Designing a nanobody against a Bradyrhizobium cyclase domain

How can a protein grip a surface where greasy side chains, charged groups and exposed backbone lie side by side? A binder must cover the nonpolar patches without leaving polar groups buried and unpaired. This is the problem posed by the strands and neighboring loop of our target, an adenylate/guanylate cyclase domain-containing protein from Bradyrhizobium. All structures and outcomes here are a structural model's predictions, plausible but never checked by experiment.

Target sequence: MTEQRVQRRLAAILAADVVGYSALMQRAEEATYAEFERLKRELIEPSLSRHEGRLIKTTGDGALAEFASPLAAMRCAVEIQDHLAEGSGPFKLRIGLNLGEVIVRVCPERLPWIA

Starting nanobody: QVQLQESGGGLVQAGGSLRLSCAASGSIFSIDAMGWYRQAPGKEREFVAGITSDGTTDYADSVKGRFTISRDNDTVYLQMNSLKPEDTAVYYCAATFIFEDPELIIIKYWGQGTQVTVSS

A model of the two together, with the target as the first chain:
């Protein structure tokens, strides 16, 4: 892509992380890691797909996704939280929703200062 | 959810000073850079000053030597000295997230903006 042509879009951004992940890891590192990877694969990713969300990034304790519709992002967040509230698993998620600008096809030299 | 709270704008005489503040909260992911941007009527939004998570700063040429960006935890400040009428604009704080692998994606959250008016 050229430096003169960036693509921008407004998106609803869903960000999630595990409440108290560090403490859980300290108690049972391998089990906590495996359980959260399972949660990502079996709950978070399917919920994103059902609500037309696109996964941007996962970390050991979190996930970030974009949606074209703020309503879809909200419904996805509620579905995930409802499932966790009904389950007996060890995890509580903190989920935040924002409108943000997603920028792609960017020259690396000016990344943090793009207006 | 990421929240940006801007403050410190106002009306000031040419040659005067203002100090803008922007407090970021609620971010699950580490903020890679915070900065100030401005938009005057009829013009495009432009970069003013920025500070990265490792403390590297940068400035637009038009403000070098007059403006200083600094950071205290998740709050960034813009000290604006020797203000000129051409500095009149709405000033926006922005938090920038940079994700690489497998592809380069930038996410930017914008504050609501604070008006700075410099009278002659």
């Amino acid at each position: 892509m050229t430096e003169q042509r960036v693509q921008r879009r407004l998106a609803a951004i869903l960000a999630a992380d595990v409440v108290g992940y560090s403490a859980l890891m300290q108690r049972a590192e391998e089990a906590t890691y495996a359980e959260f990877e399972r949660l990502k694969r079996e709950l978070i990713e399917p919920s994103l797909s059902r609500h037309e969300g696109r996964l941007i990034k996962t970390t050991g304790d979190g996930a970030l996704a974009e949606f074209a519709s703020p309503l879809a992002a909200m419904r996805c967040a509620v579905e995930i939280q409802d499932h966790l509230a009904e389950g007996s698993g060890p995890f509580k998620l903190r989920i935040g929703l924002n409108l943000g600008e997603v920028i792609v096809r960017v020259c690396p030299e000016r990344l943090p200062w793009i207006a | 959810q990421v929240q940006l709270q801007e403050s410190g704008g106002g009306l000031v005489q040419a040659g005067g000073s203002l100090r803008l503040s922007c407090a970021a909260s609620g971010s699950i992911f580490s903020i890679d850079a915070m900065g100030w941007y401005r938009q005057a009527p009829g013009k495009e939004r432009e970069f003013v000053a920025g500070i990265t998570s490792d403390g590297t700063t940068d400035y637009a040429d038009s403000v070098k030597g007059r403006f200083t960006i600094s950071r205290d935890n998740d709050t960034v400040y813009l000290q604006m000295n020797s203000l000129k009428p051409e500095d009149t604009a709405v000033y926006y704080c922005a938090a920038t997230f940079i994700f690489e692998d497998p592809e380069l994606i930038i996410i930017k959250y914008w504050g609501q903006g604070t008006q700075v008016t410099v009278s002659s």

Residues are numbered sequentially along each chain, not by an antibody scheme. All mutations are in the binder, whose variable loops are CDR1, CDR2 and CDR3. Each trial modifies the baseline, the best design so far, and its mutations are kept only if it beats that baseline.

Trial 1. What does K108->V in CDR3 do? Prediction: binding is greatly reduced. Binder K108 pairs backbone to backbone with target E101, lies against target I103 and I114, and hydrogen-bonds to the backbone of target P112 and I114. With valine, the model cannot place the binder reliably. Valine probably lacks both the reach and the amine needed to hold that target loop.

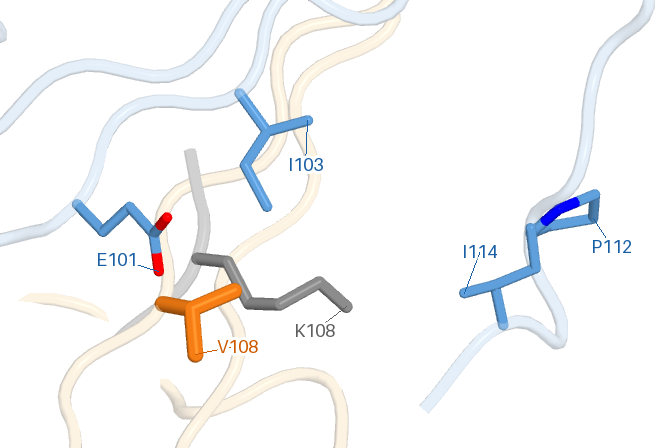
K108->V near target E101, I103, P112 and I114, with the old side chain gray, the new one orange and target residues blue. Dashes in these pictures mark polar contacts in a single prediction; the description keeps to bonds found in a majority of the models.

Trial 2. How does Y109->F in CDR3 compare? Prediction: it comes out behind. Binder Y109 rests on target I13, N98, L99 and G100, while the variant has no dependable placement. Only a hydroxyl is removed, suggesting that this partly polar patch prefers a polar ring tip, although no specific hydrogen bond accounts for it.

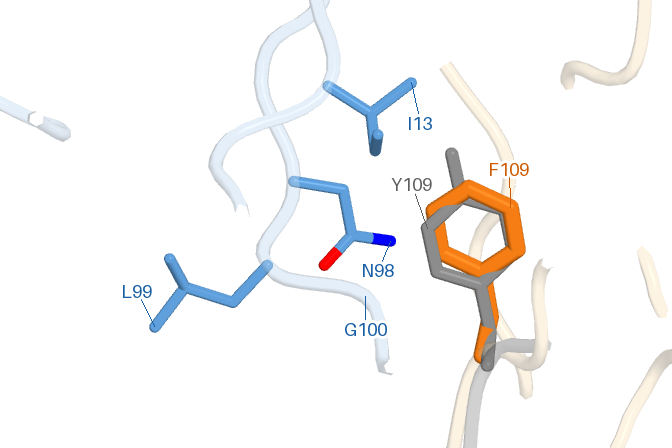
Y109->F beside target I13, N98, L99 and G100.

Trial 3. What follows from T96->R and L104->A, both in CDR3? Prediction: the calculation strongly disfavors the pair. Binder T96 only grazes target P112, and binder L104 covers target V106 and L111. The variant's position is uncertain. Arginine may crowd the interface, or alanine may leave nonpolar surface bare, but the effects cannot be separated.

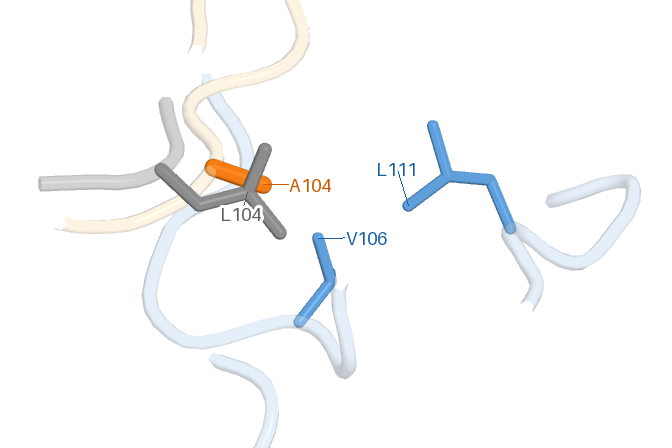
L104->A beside target V106 and L111.

Trial 4. Consider I28->P in CDR1 with I98->V in CDR3: what happens? Prediction: the combination is highly deleterious. Binder I28 lies across target A15, A16 and D17, and binder I98 meets target L111. No convincing complex emerges. Proline could distort CDR1, while valine shortens a hydrophobic contact.

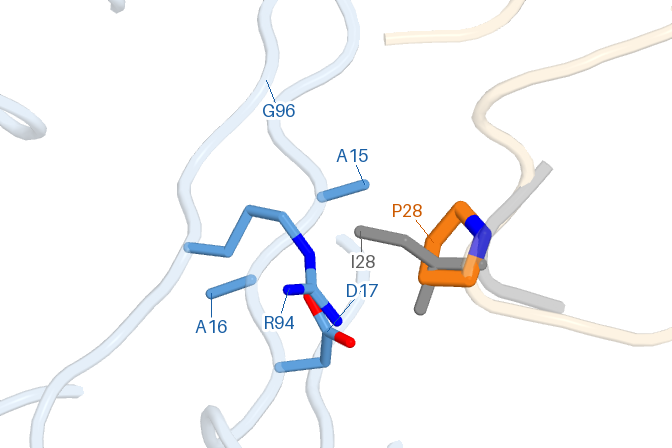
I28->P near target A15, A16, D17 and R94.

Trial 5. What is the effect of T52->I in CDR2 and I106->T in CDR3? Prediction: the design falls far behind. Binder T52 touches target W113. Binder I106 pairs its backbone with target I103 and nestles among target I103, V106 and L111. The model finds no settled arrangement, perhaps because threonine brings a hydroxyl into a greasy cluster, though the extra bulk beside the tryptophan could also matter.

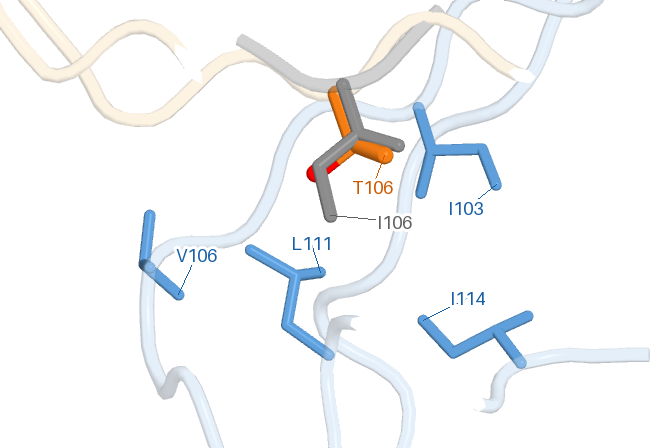
I106->T among target I103, V106, L111 and I114.

Trial 6. How do I98->K and K108->D in CDR3 fare? Prediction: binding is sharply reduced. The binder's placement becomes unclear. One mutation puts a charge where binder I98 meets target L111. The other substitutes a short acid that cannot donate lysine's hydrogen bonds and may repel target E101. Either could be responsible.

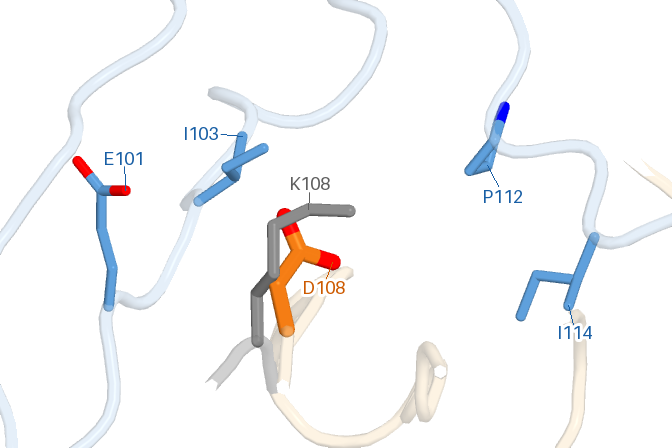
K108->D near target E101, I103, P112 and I114.

Trial 7. What about F29->Q in CDR1 with E100->L in CDR3? Prediction: the pair is strongly disfavored. Binder F29 sits against target T59, A63 and L64, whereas binder E100 has no lasting contact. The variant yields no trustworthy complex. Losing the aromatic ring is a plausible cause, but it is not tested alone.

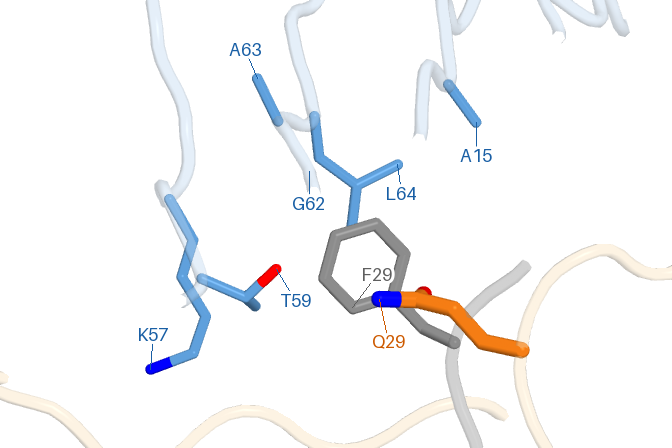
F29->Q near target T59, A63 and L64.

Trial 8. Where do T56->I in CDR2 and K108->I in CDR3 leave the design? Prediction: it comes out well behind, by a wide margin. Binder T56 merely brushes target W113, and the variant cannot be positioned with confidence. Like valine, isoleucine at 108 has no amine for the target's loop backbone, which fits trial 1, although the CDR2 mutation may contribute.

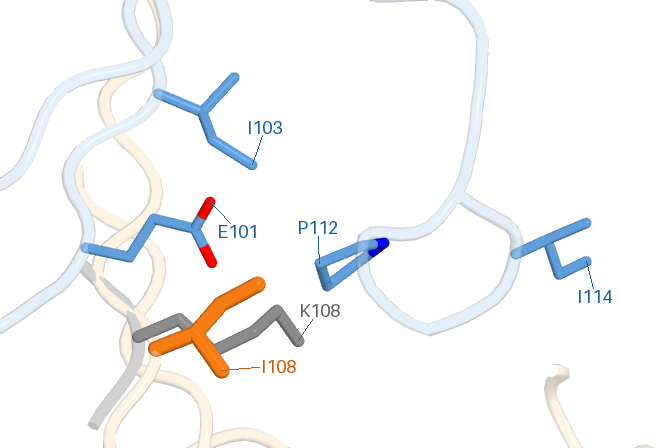
K108->I near target E101, I103, P112 and I114.

Trial 9. What does E100->P in CDR3 do? Prediction: binding is improved, and the variant becomes the baseline. Neither glutamate nor proline makes a steady contact with the target, so contacts do not explain the gain. Proline restricts backbone motion and may help hold CDR3 in a suitable shape.

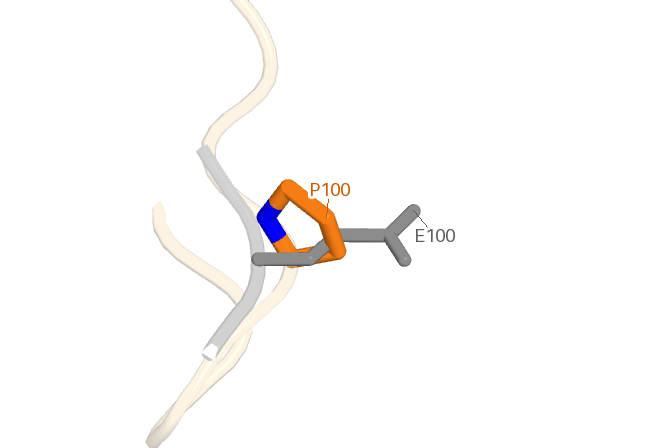
E100->P, with no target residue close enough to be drawn.

Trial 10. How do T96->I and I106->P in CDR3 compare with the baseline? Prediction: they are severely deleterious. Binder T96 skims target P112, while binder I106 contacts target I103 and L111. The variant has no reliable placement. Proline lacks a backbone NH and suits strands poorly, so it may break the pairing with target I103. The role of position 96 is unresolved.

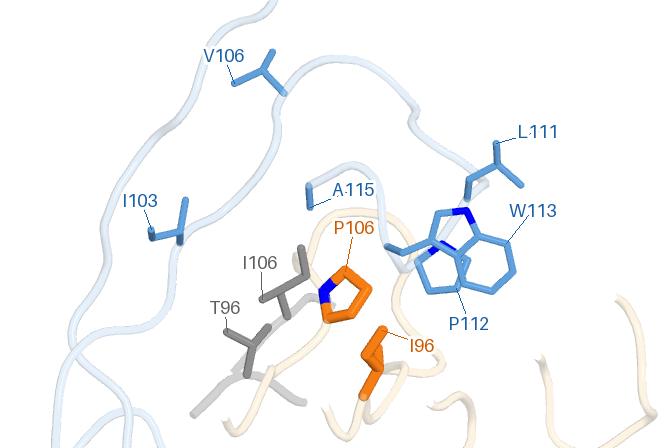
I106->P and T96->I near target I103, V106, L111 and P112.

Trial 11. What if the same CDR3 positions receive T96->Y and I106->F? Prediction: the calculation puts this far behind. Again the model cannot settle on a complex. Both mutations introduce large rings, which may overfill the space around target I103, L111 and P112.

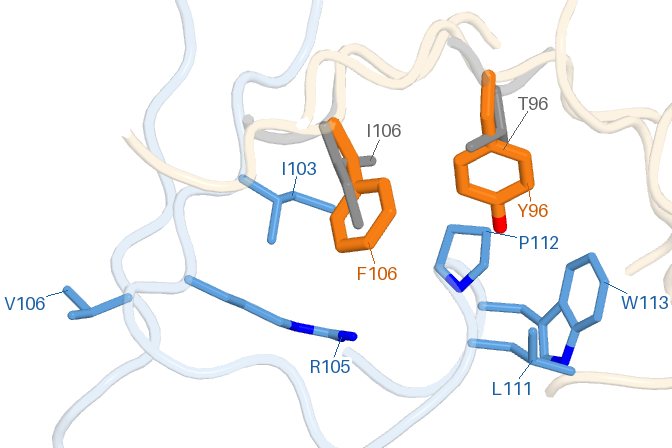
I106->F and T96->Y near target I103, V106, L111 and P112.

Trial 12. What comes of I28->Y in CDR1? Prediction: binding is greatly reduced. Isoleucine's fit against target A15, A16 and D17 gives way to an uncertain placement. As the only mutation, tyrosine is responsible, perhaps because a long, flat ring fits that surface poorly.

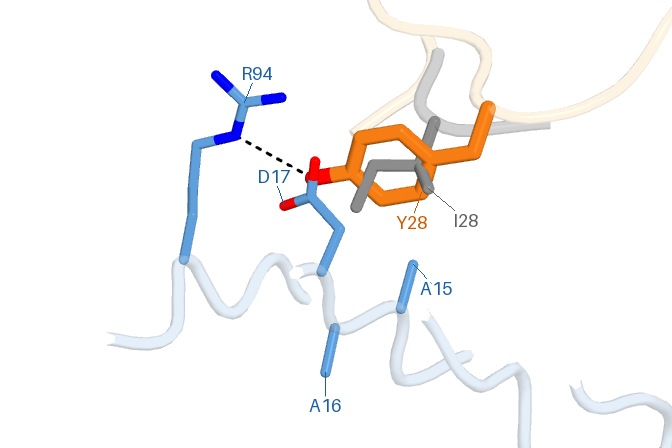
I28->Y beside target A15, A16, D17 and R94.

Trial 13. How does A33->K in CDR1 fare with Y109->G in CDR3? Prediction: the pair is heavily disfavored. Binder A33 tucks against target P112 and W113, where lysine may not fit. Glycine removes the entire ring that covers target I13, N98, L99 and G100. Either might explain why no dependable complex forms in the model.

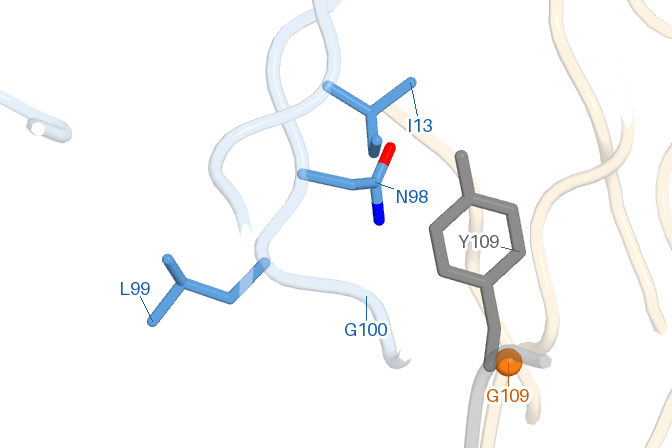
Y109->G, laid onto the earlier design's pose, near target I13, N98, L99 and G100.

Trial 14. And I28->H in CDR1? Prediction: it too is strongly deleterious. Histidine might in principle pair with target D17, yet the binder's position is left in doubt. Together with tyrosine and proline, this suggests that the patch prefers isoleucine's branched, nonpolar shape.

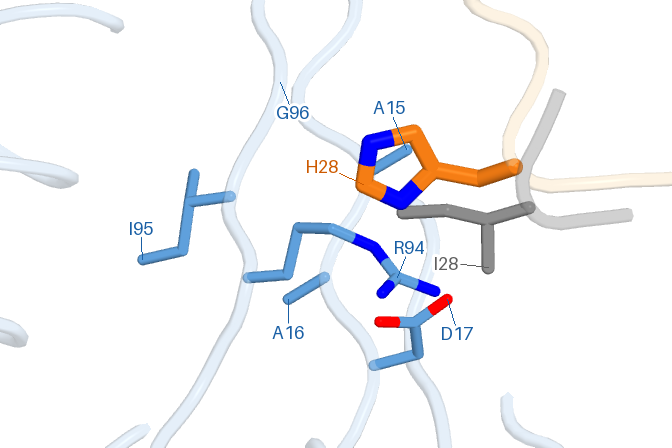
I28->H beside target A15, A16, D17 and R94.

Trial 15. What results from M34->I in CDR1 and L104->E in CDR3? Prediction: the pair comes out ahead and joins the baseline. Binder residue 34 only grazes target W113, before and after. At 104, leucine's firm contact with target L111 becomes light touches on target I103, V104, R105 and L111, while binder F29 gains contact with target A15. Isoleucine might steady CDR1, or glutamate might benefit from the nearby arginine, but neither can be credited alone.

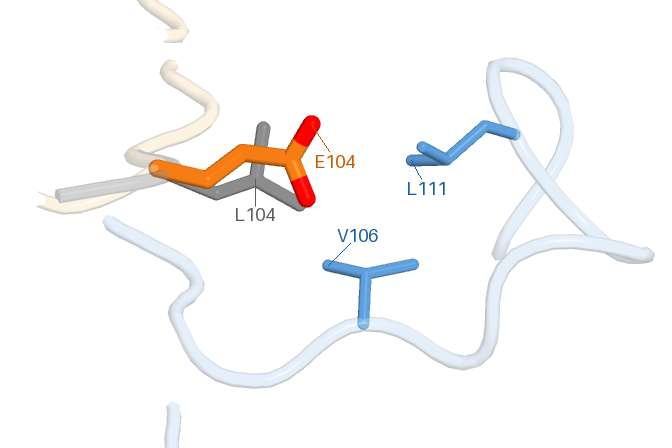
L104->E near target V106 and L111.

Trial 16. What happens with T57->P in CDR2 and the reversal E104->L in CDR3? Prediction: binding is improved, and both mutations are carried forward. Binder L104 covers target V106 and L111, although binder I106 loses contact with target V106. Binder residue 57 has no steady contact in either form. Restored hydrophobic packing or a stiffer CDR2 could be the reason. Since opposite swaps at 104 each accompany a gain, their partner mutations may matter more.

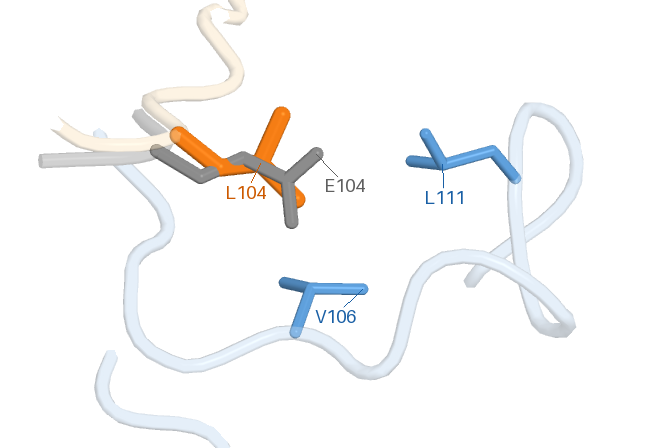
E104->L near target V106 and L111.

Trial 17. How do L104->Y and I106->F in CDR3 fare? Prediction: they come out far behind. Binder Y104 leaves target V106 and L111, touching target P108 and pairing its backbone with target R105. Binder F106 keeps its hold on target I103 but exchanges target L111 for V106, P112 and A115. Binder K108 shifts its hydrogen bond from the backbone of target I114 to A115. Binder Y37 gains a hydrogen bond to the backbone of target W113 but loses target A115, and binder F29 loses target A63. The rings appear to rearrange the interface, and the new contacts apparently do not compensate.

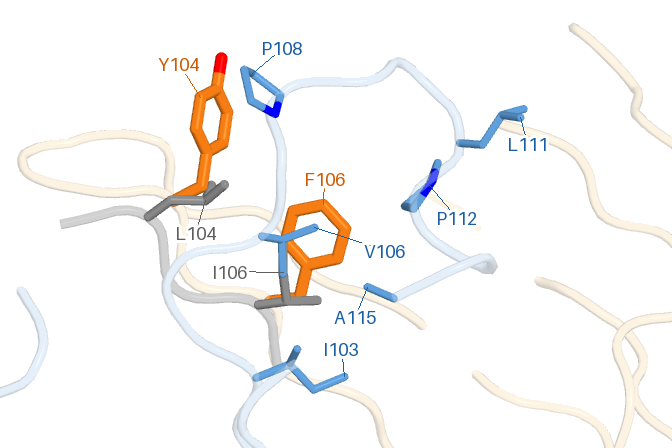
I106->F and L104->Y near target I103, V106, P108, L111, P112 and A115.

The best design is that of trial 16, carrying M34->I, T57->P and E100->P. It comes out far ahead of the start in the prediction, with a confidently modelled interface.

Final nanobody: QVQLQESGGGLVQAGGSLRLSCAASGSIFSIDAIGWYRQAPGKEREFVAGITSDGTPDYADSVKGRFTISRDNDTVYLQMNSLKPEDTAVYYCAATFIFPDPELIIIKYWGQGTQVTVSS

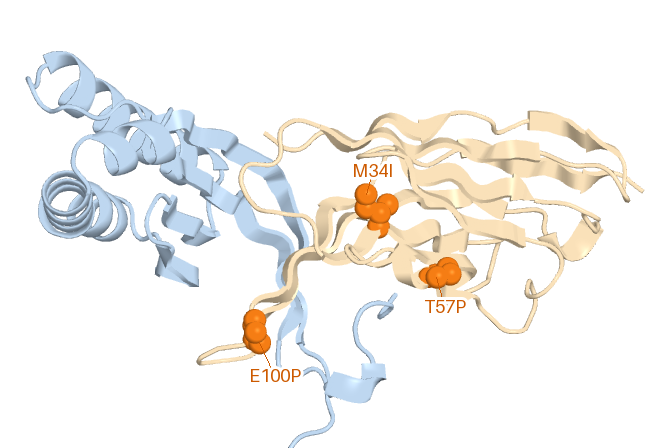
The final complex, with the target pale blue, the binder pale orange and side chains that differ from the start as orange spheres.

What does this target want from a binder? The predictions favor a CDR3 whose backbone pairs with target E101 and I103, through binder K108 and I106. Single mutations support a long hydrogen-bond donor at binder 108, tyrosine with its hydroxyl at 109, and branched, nonpolar isoleucine at 28. Paired mutations suggest, less firmly, keeping an aliphatic side chain at 106, an aromatic one at 29, and small ones at 33 and 96. Leucine suits binder 104, though glutamate is tolerated. In the model, binder A33, Y37, F47, T52 and D58 also surround target W113.

The calculation disfavors rings at binder 28, designs with proline, threonine or phenylalanine at 106, and short replacements for K108. The favored mutations that remain make little or no contact with the target, so the predictions point to preserving the contact residues and adjusting the loops that support them.